The target was a HEPN domain-containing protein from Betaproteobacteria. Its sequence: MDEQPIETSQLAALETYFEDRLQEAVDALAGSGESFLSRFLRDSLAHDLKTFHTPSTDRVRPMFLKYLGRDITEGWRWNQMEPAQARAELNALARKRGSIAHRAGRPATGSATKHAVSRDDLRRHLHFIRQLVLATDAMLAE

The site comprised a loop and the neighbouring helical surface, and the binder was a 114-residue nanobody. Its starting sequence: QVQLVESGGGLVQAGGSLRLSCAASGSTSSIFSRGWYRQAPGKQRELVAAIFFNGSTNYADSVKGRFTLSRDNAKNTVYLQMNSLKPEDTAVYYCNVDDLGNYWGQGTQVTVSS

Predicted structure:
């Protein structure tokens, strides 16, 4: 059974979420026209997305500032969570994924004793990612 | 489901100390964060301190250096050590747990007399 760890799949889904939100924003700004500005924006985003591999705060924050002029991380607030802590937690989660991939030369497969995360850790990460997405959606709807 | 039992509140003179406890039971193994809020009469409920699953902490500015949050994972309990208490710390203190659900204790009164 050669499945990626669930933690890796959760981060990949988060990466896709951010890419889709950036693409939607650029498409709205560019419209259906083929102006030089519209083409510039689309080409710029396509280039930037080729190097957007891990959805860390250090990668996500500058992208939304560049294309939307907004620091979306300022809205990362829920229950006991404040933006500074959420920024740190996303970076920590992204580093954990990168460390696993780097150590093995590729993502590890197999038992919990290698690179698996516990079921409790997966629930915590799911909670965090869900809340992060909800907070980002709320910020973007403003 | 998570159930929370608070204890340790009471009346104390200014400058004194109290330790609040919050024992959690039920489905506690995946708790993301735990902490304390307080509400004084006529004021909004405010976050006092939180501790996250990875051990990191967040404190309100008004309590930094005076309050310390700690946990005992074996007992599923968090503690709020409150030192150098002031009359403005008088409030009902509520334990809160955040995971896939959000759970509250019933509150414990802390009264600091001048």
């Amino acid at each position: 059974m050669d499945e990626q760890p669930i933690e890796t799949s959760q981060l990949a889904a988060l990466e896709t979420y951010f890419e889709d939100r950036l693409q939607e924003a650029v498409d709205a700004l560019a419209g259906s026209g083929e102006s030089f500005l519209s083409r510039f924006l689309r080409d710029s985003l396509a280039h930037d997305l080729k190097t957007f591999h891990t959805p860390s705060t250090d990668r996500v924050r500058p992208m939304f500032l560049k294309y939307l002029g907004r620091d979306i991380t300022e809205g990362w607030r829920w229950n006991q969570m404040e933006p500074a802590q959420a920024r740190a937690e996303l970076n920590a989660l992204a580093r954990k994924r990168g460390s696993i991939a780097h150590r093995a030369g590729r993502p590890a497969t197999g038992s919990a004793t290698k690179h698996a995360v516990s079921r409790d850790d997966l629930r915590r990460h799911l909670h965090f990612i869900r809340q992060l997405v909800l907070a980002t959606d709320a910020m973007l709807a403003e | 489901q998570v159930q929370l039992v608070e204890s340790g509140g009471g009346l104390v003179q200014a400058g004194g100390s109290l330790r609040l406890s919050c024992a959690a039971s039920g489905s506690t193994s995946s708790i993301f964060s735990r902490g304390w809020y307080r509400q004084a009469p006529g004021k909004q409920r405010e976050l006092v301190a939180a501790i996250f699953f990875n051990g990191s902490t967040n404190y309100a500015d008004s309590v930094k250096g005076r309050f310390t949050l700690s946990r005992d994972n074996a007992k599923n309990t968090v503690y709020l050590q409150m030192n150098s208490l002031k009359p403005e710390d008088t409030a009902v203190y509520y334990c809160n747990v955040d995971d896939l659900g959000n759970y509250w204790g019933q509150g414990t009164q802390v009264t600091v007399s001048s």

The target loop ran from Asn79 to Glu82, while the helices contributed Gln85, Glu89 and a stretch from Asp120 to Phe128. Numbering is sequential along each chain, not by an antibody scheme. All binding outcomes were judged from predicted interfaces, so structures and outcomes alike were computed, not measured.

The first design was S30T+F53W. In CDR1, Ser30 lay against target Asp120 and Arg123, and in CDR2, Phe53 rested on target Arg124. This binder was predicted to bind far less avidly than the starting nanobody, which remained the working design. It could not be placed reliably on the target, so no contacts explained the loss.

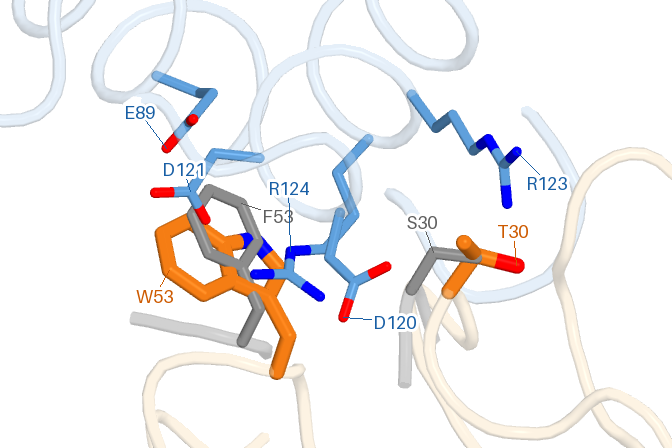
S30T+F53W near target Asp120, Arg123 and Arg124, with old side chains gray, new ones orange and target residues blue. Here and below, any dashes link polar atoms that lie close in one sampled model; only those that persist from model to model count as bonds in the text.

Next came S29N+F52R. Ser29 of CDR1 hydrogen-bonded to target Asp120 and, through its backbone, to Arg124, while Phe52 of CDR2 covered target Met81 and Gln85. Swapping in the pair left a much weaker predicted binder. Its position was uncertain, and the two mutations' effects could not be separated.

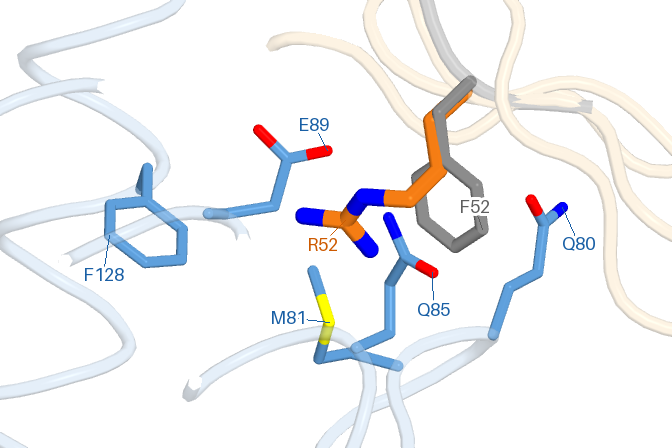
F52R beside target Gln80, Met81 and Gln85.

F53W+D99Y changed the ring on target Arg124 and a CDR3 residue whose backbone bonded to target His127. With these mutations, the complex was expected to be less stable. No dependable arrangement emerged to show whether either larger side chain was responsible.

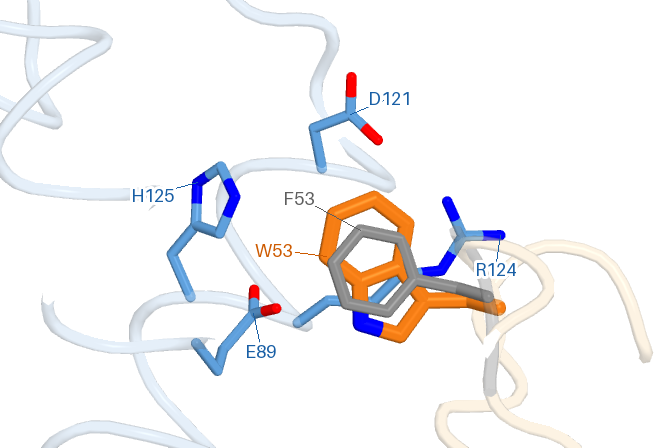
F53W beside target Arg124 and His125.

F32Y added a hydroxyl to a CDR1 ring nestled among target Met81, Arg124, His127 and Phe128. This variant bound better in the prediction and became the working design. Tyr32 kept the same neighbours, so its contacts did not explain the gain directly. Later models showed it bonding to target Glu89, suggesting that tyrosine could preserve the packing while reaching a nearby carboxylate.

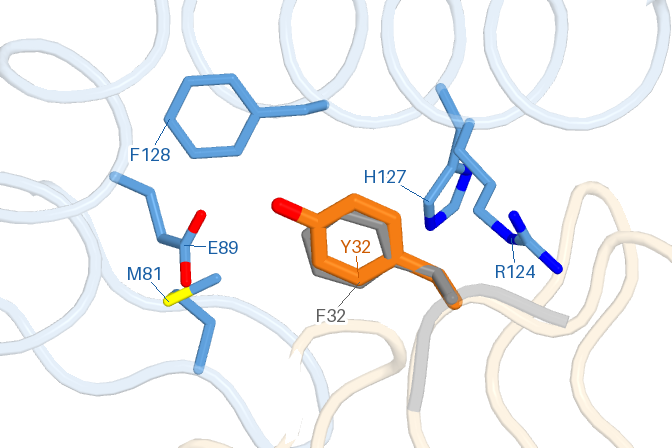
F32Y among target Met81, Glu89, Arg124, His127 and Phe128.

S29N+D99Y was examined next, altering the serine bonded to target Asp120 and Arg124 and the aspartate whose backbone met target His127. Predicted binding was diminished, and the pair was dropped. Asn29 kept only the backbone bond to target Arg124, while binder Ser30 picked up a bond to target Asp120. Tyr99 found no lasting partner, and binder Leu100 came off target His127. A loosened CDR3 may have contributed to the loss.

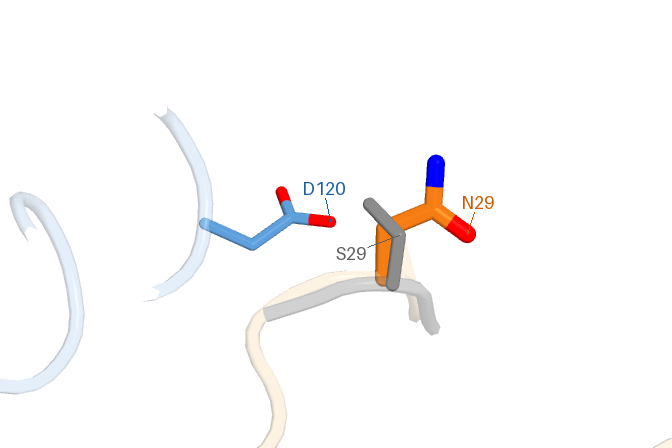
S29N beside target Asp120.

In F52H+L100V, the residues replaced were Phe52, then lying across target Gln80, Met81 and Gln85, and Leu100 of CDR3, against target His127. Carrying both mutations, the binder was predicted to attach less firmly. His52 traded the packing for a hydrogen bond to target Glu89, which also gained binder Tyr32 as a partner but lost binder Asn54. Val100 only grazed target Arg123 and His127. The new polar contacts apparently did not repay the lost packing.

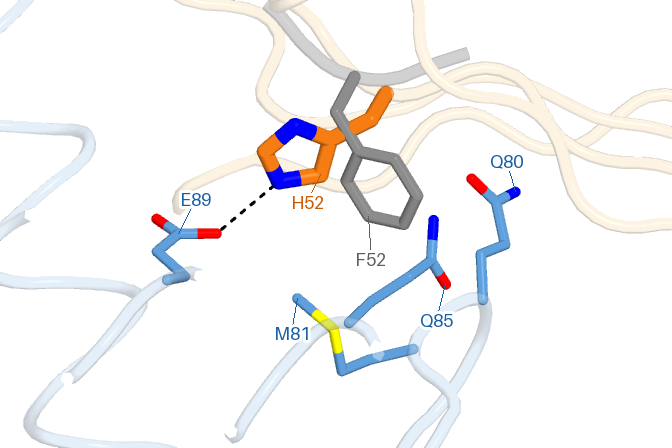
F52H near target Gln80, Met81, Gln85 and Glu89.

G35F+F52Y put a ring on Gly35 of CDR1, which just brushed target Gln80, and a hydroxyl on the ring over target Gln80, Met81 and Gln85. The binder was expected to bind far less avidly than the working design. No reliable complex was obtained. A phenyl group in place of glycine might have crowded the target loop, although that mutation was not tested alone.

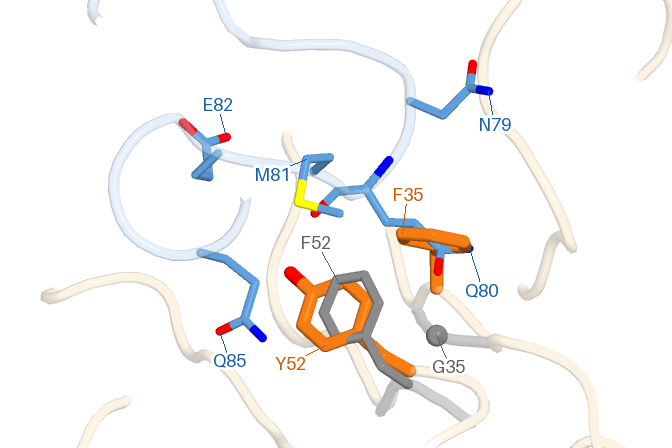
G35F+F52Y around target Asn79, Gln80, Met81 and Gln85.

S29K+S33L replaced two CDR1 serines, the first bonded to target Asp120 and Arg124, the second to target Gln80. Swapping them out gave a far weaker binder in the computation, with no settled position. Leucine cannot form a side-chain hydrogen bond and lysine needs much more room than serine, so either could have been at fault.

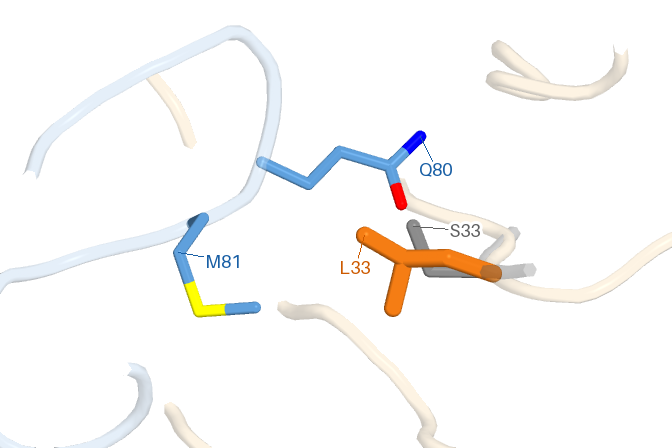
S33L beside target Gln80 and Met81.

F52R+F53W changed adjacent CDR2 rings, one on target Gln80, Met81 and Gln85, the other on target Arg124. Once the binder acquired both, the complex was predicted to be more stable, and they joined F32Y in the working design. Arg52 still lay along target Met81 and Gln85 and added a bond to the Gln80 backbone. Trp53 spanned target Arg124 and His125. Nearby, the binder's Gly35 backbone bonded to target Gln80, its Tyr37 switched from the backbone to the side chain of target Asn79, and its Asn58 met target Gln85.

Arginine's long stem probably preserved the packing that histidine had lost, while the indole offered a broader face to the helix. Both mutations had appeared in losing designs, however, so their value seemed to depend on the accompanying residues.

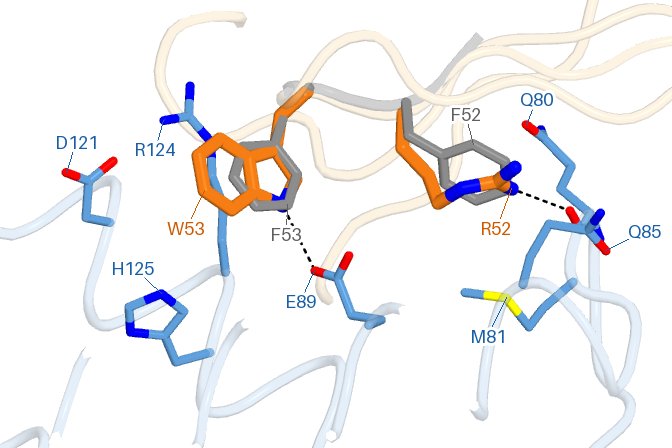
F52R+F53W with target Gln80, Met81, Gln85, Arg124 and His125.

W53D exchanged the indole on target Arg124 and His125 for a small acid. This variant was predicted to bind far worse, and its placement was unresolved. Although aspartate can pair with arginine, the position evidently favored a broad ring, and nearby target Glu89 and Asp121 may have repelled the charge.

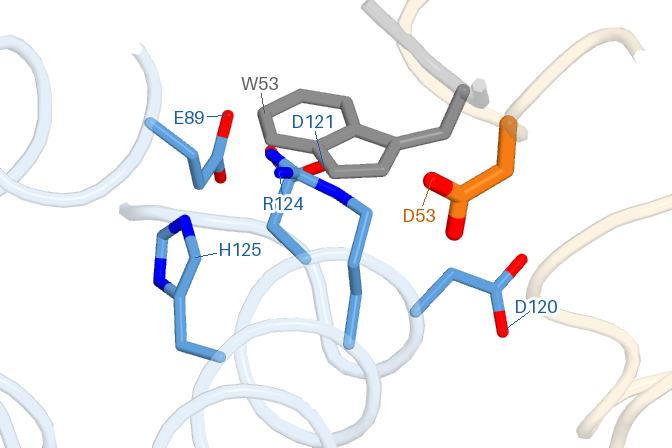
W53D near target Glu89, Asp121, Arg124 and His125.

R34Y+D98H was then examined. The backbone of Arg34 in CDR1 bonded to target Gln80, and Asp98 in CDR3 bonded to target Asn79 and His127. Modelled binding was greatly diminished. Losing the aspartate's hydrogen bonds was a plausible cause, but there was no trustworthy structure to confirm it.

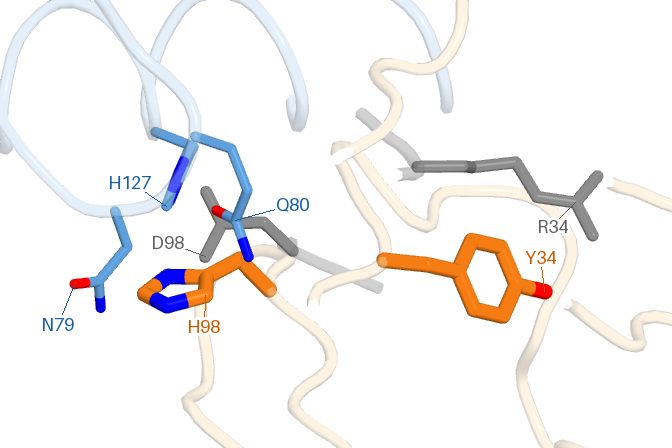
R34Y+D98H near target Asn79, Gln80 and His127.

S29I placed a branched hydrocarbon where serine bonded to target Asp120 and, by its backbone, to Arg124. Carrying it, the binder was expected to attach much less firmly. No clear binding mode remained. Isoleucine may have been a poor fit beside these charged residues.

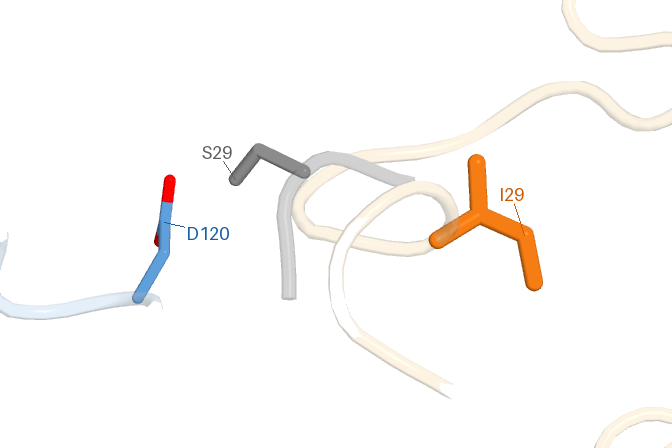
S29I beside target Asp120.

S29Y put an aromatic ring at the same spot beside target Asp120 and Arg124. This binder was predicted to bind far less avidly than the working design, and it too could not be positioned reliably. Retaining a hydroxyl was not enough, perhaps because the ring was too bulky.

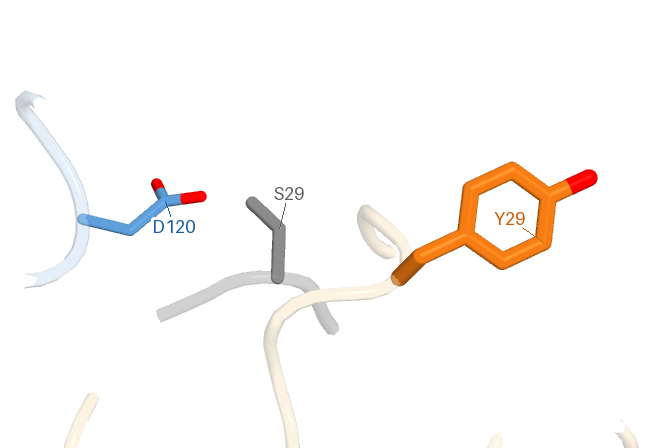
S29Y beside target Asp120.

Y32V+R34Q altered two CDR1 positions. Tyr32 sat among target Met81, Arg124, His127 and Phe128 and bonded to Glu89, while the Arg34 backbone held target Gln80. Swapping in the pair left an about equally good predicted binder, and the working design was unchanged. Val32 touched only target His127, and Gln34 kept the backbone bond. Binder Gly35 and Arg52 lost their bonds to target Gln80, but binder Ser33 settled against that residue and binder Ser56 bonded to target Gln85. These gains may have compensated, though the contacts did not fully explain the tie.

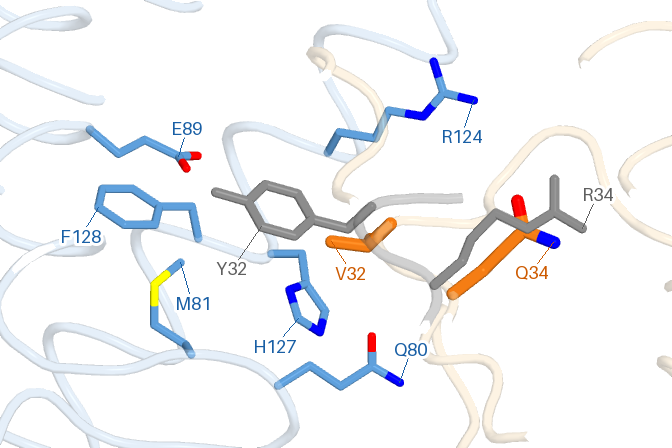
Y32V+R34Q among target Gln80, Met81, Glu89, Arg124, His127 and Phe128.

N96R+D98G changed two CDR3 residues: Asn96, bonded to target Asn79 and Gln80, and Asp98, bonded to target Asn79 and His127. With both mutations, the complex was expected to be far less stable. Its geometry was uncertain, but lengthening one short polar side chain and removing the other probably disrupted this network.

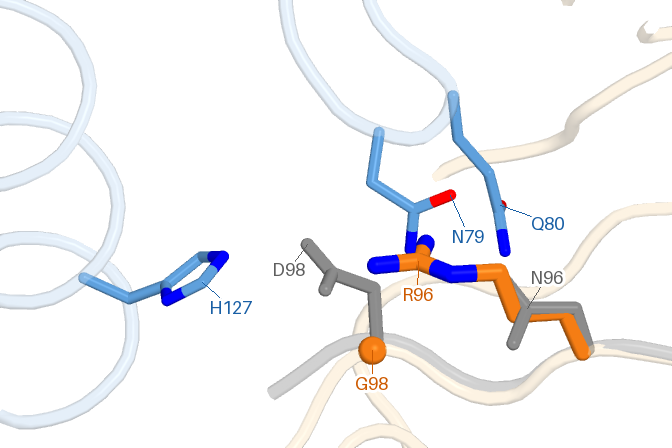
N96R+D98G near target Asn79, Gln80 and His127.

S29N+L100P replaced the serine bonded to target Asp120 and Arg124, along with a leucine that by then only skimmed target His127 and Arg130. This variant was predicted to bind better and became the working design. Asn29 retained the backbone bond to target Arg124, and Pro100 lightly touched target His127. Binder positions 29 and 30 lost contact with target Asp120, and binder Asp98 lost its bond to target Asn79, so the contacts did not explain the improvement. Proline might have stiffened CDR3 favorably, but neither mutation was isolated.

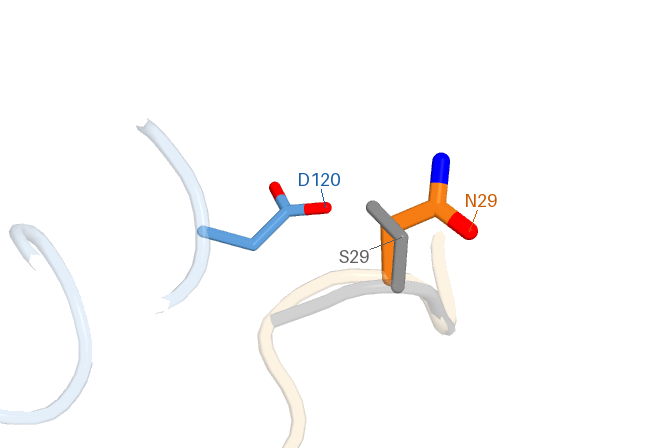
S29N beside target Asp120.

The best design overall was S29N+F32Y+F52R+F53W+L100P, with a confidently modelled interface and far better predicted binding than the start. Its sequence: QVQLVESGGGLVQAGGSLRLSCAASGSTNSIYSRGWYRQAPGKQRELVAAIRWNGSTNYADSVKGRFTLSRDNAKNTVYLQMNSLKPEDTAVYYCNVDDPGNYWGQGTQVTVSS

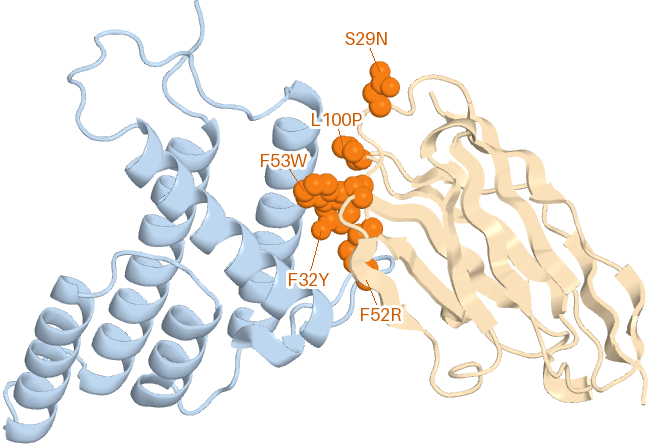
The whole final complex, with the target pale blue, the binder pale orange and side chains that differ from the start as orange spheres.

The predictions favored a binder that surrounded target Asn79 and Gln80 with hydrogen bonds, supplied by its Ser33, Tyr37 and Asn96 and the backbone at positions 34 and 35, with its Asp98 holding target His127. Against the helices, they favored tyrosine over phenylalanine at binder position 32, although valine was tolerated alongside R34Q. In CDR2 they favored arginine at 52, able both to pack and to donate a hydrogen bond, together with tryptophan at 53. Binder position 29 suited a small polar residue whose backbone, like that of Ile31, bonded to target Arg124. Asparagine there came out ahead only when paired with Pro100.

The predictions argued against isoleucine or tyrosine at binder position 29 and aspartate at 53. Less certainly, since the evidence came from paired mutations, they also disfavored bulk at 33 and 35, tyrosine at 99, and replacing the short polar side chains at 96 and 98.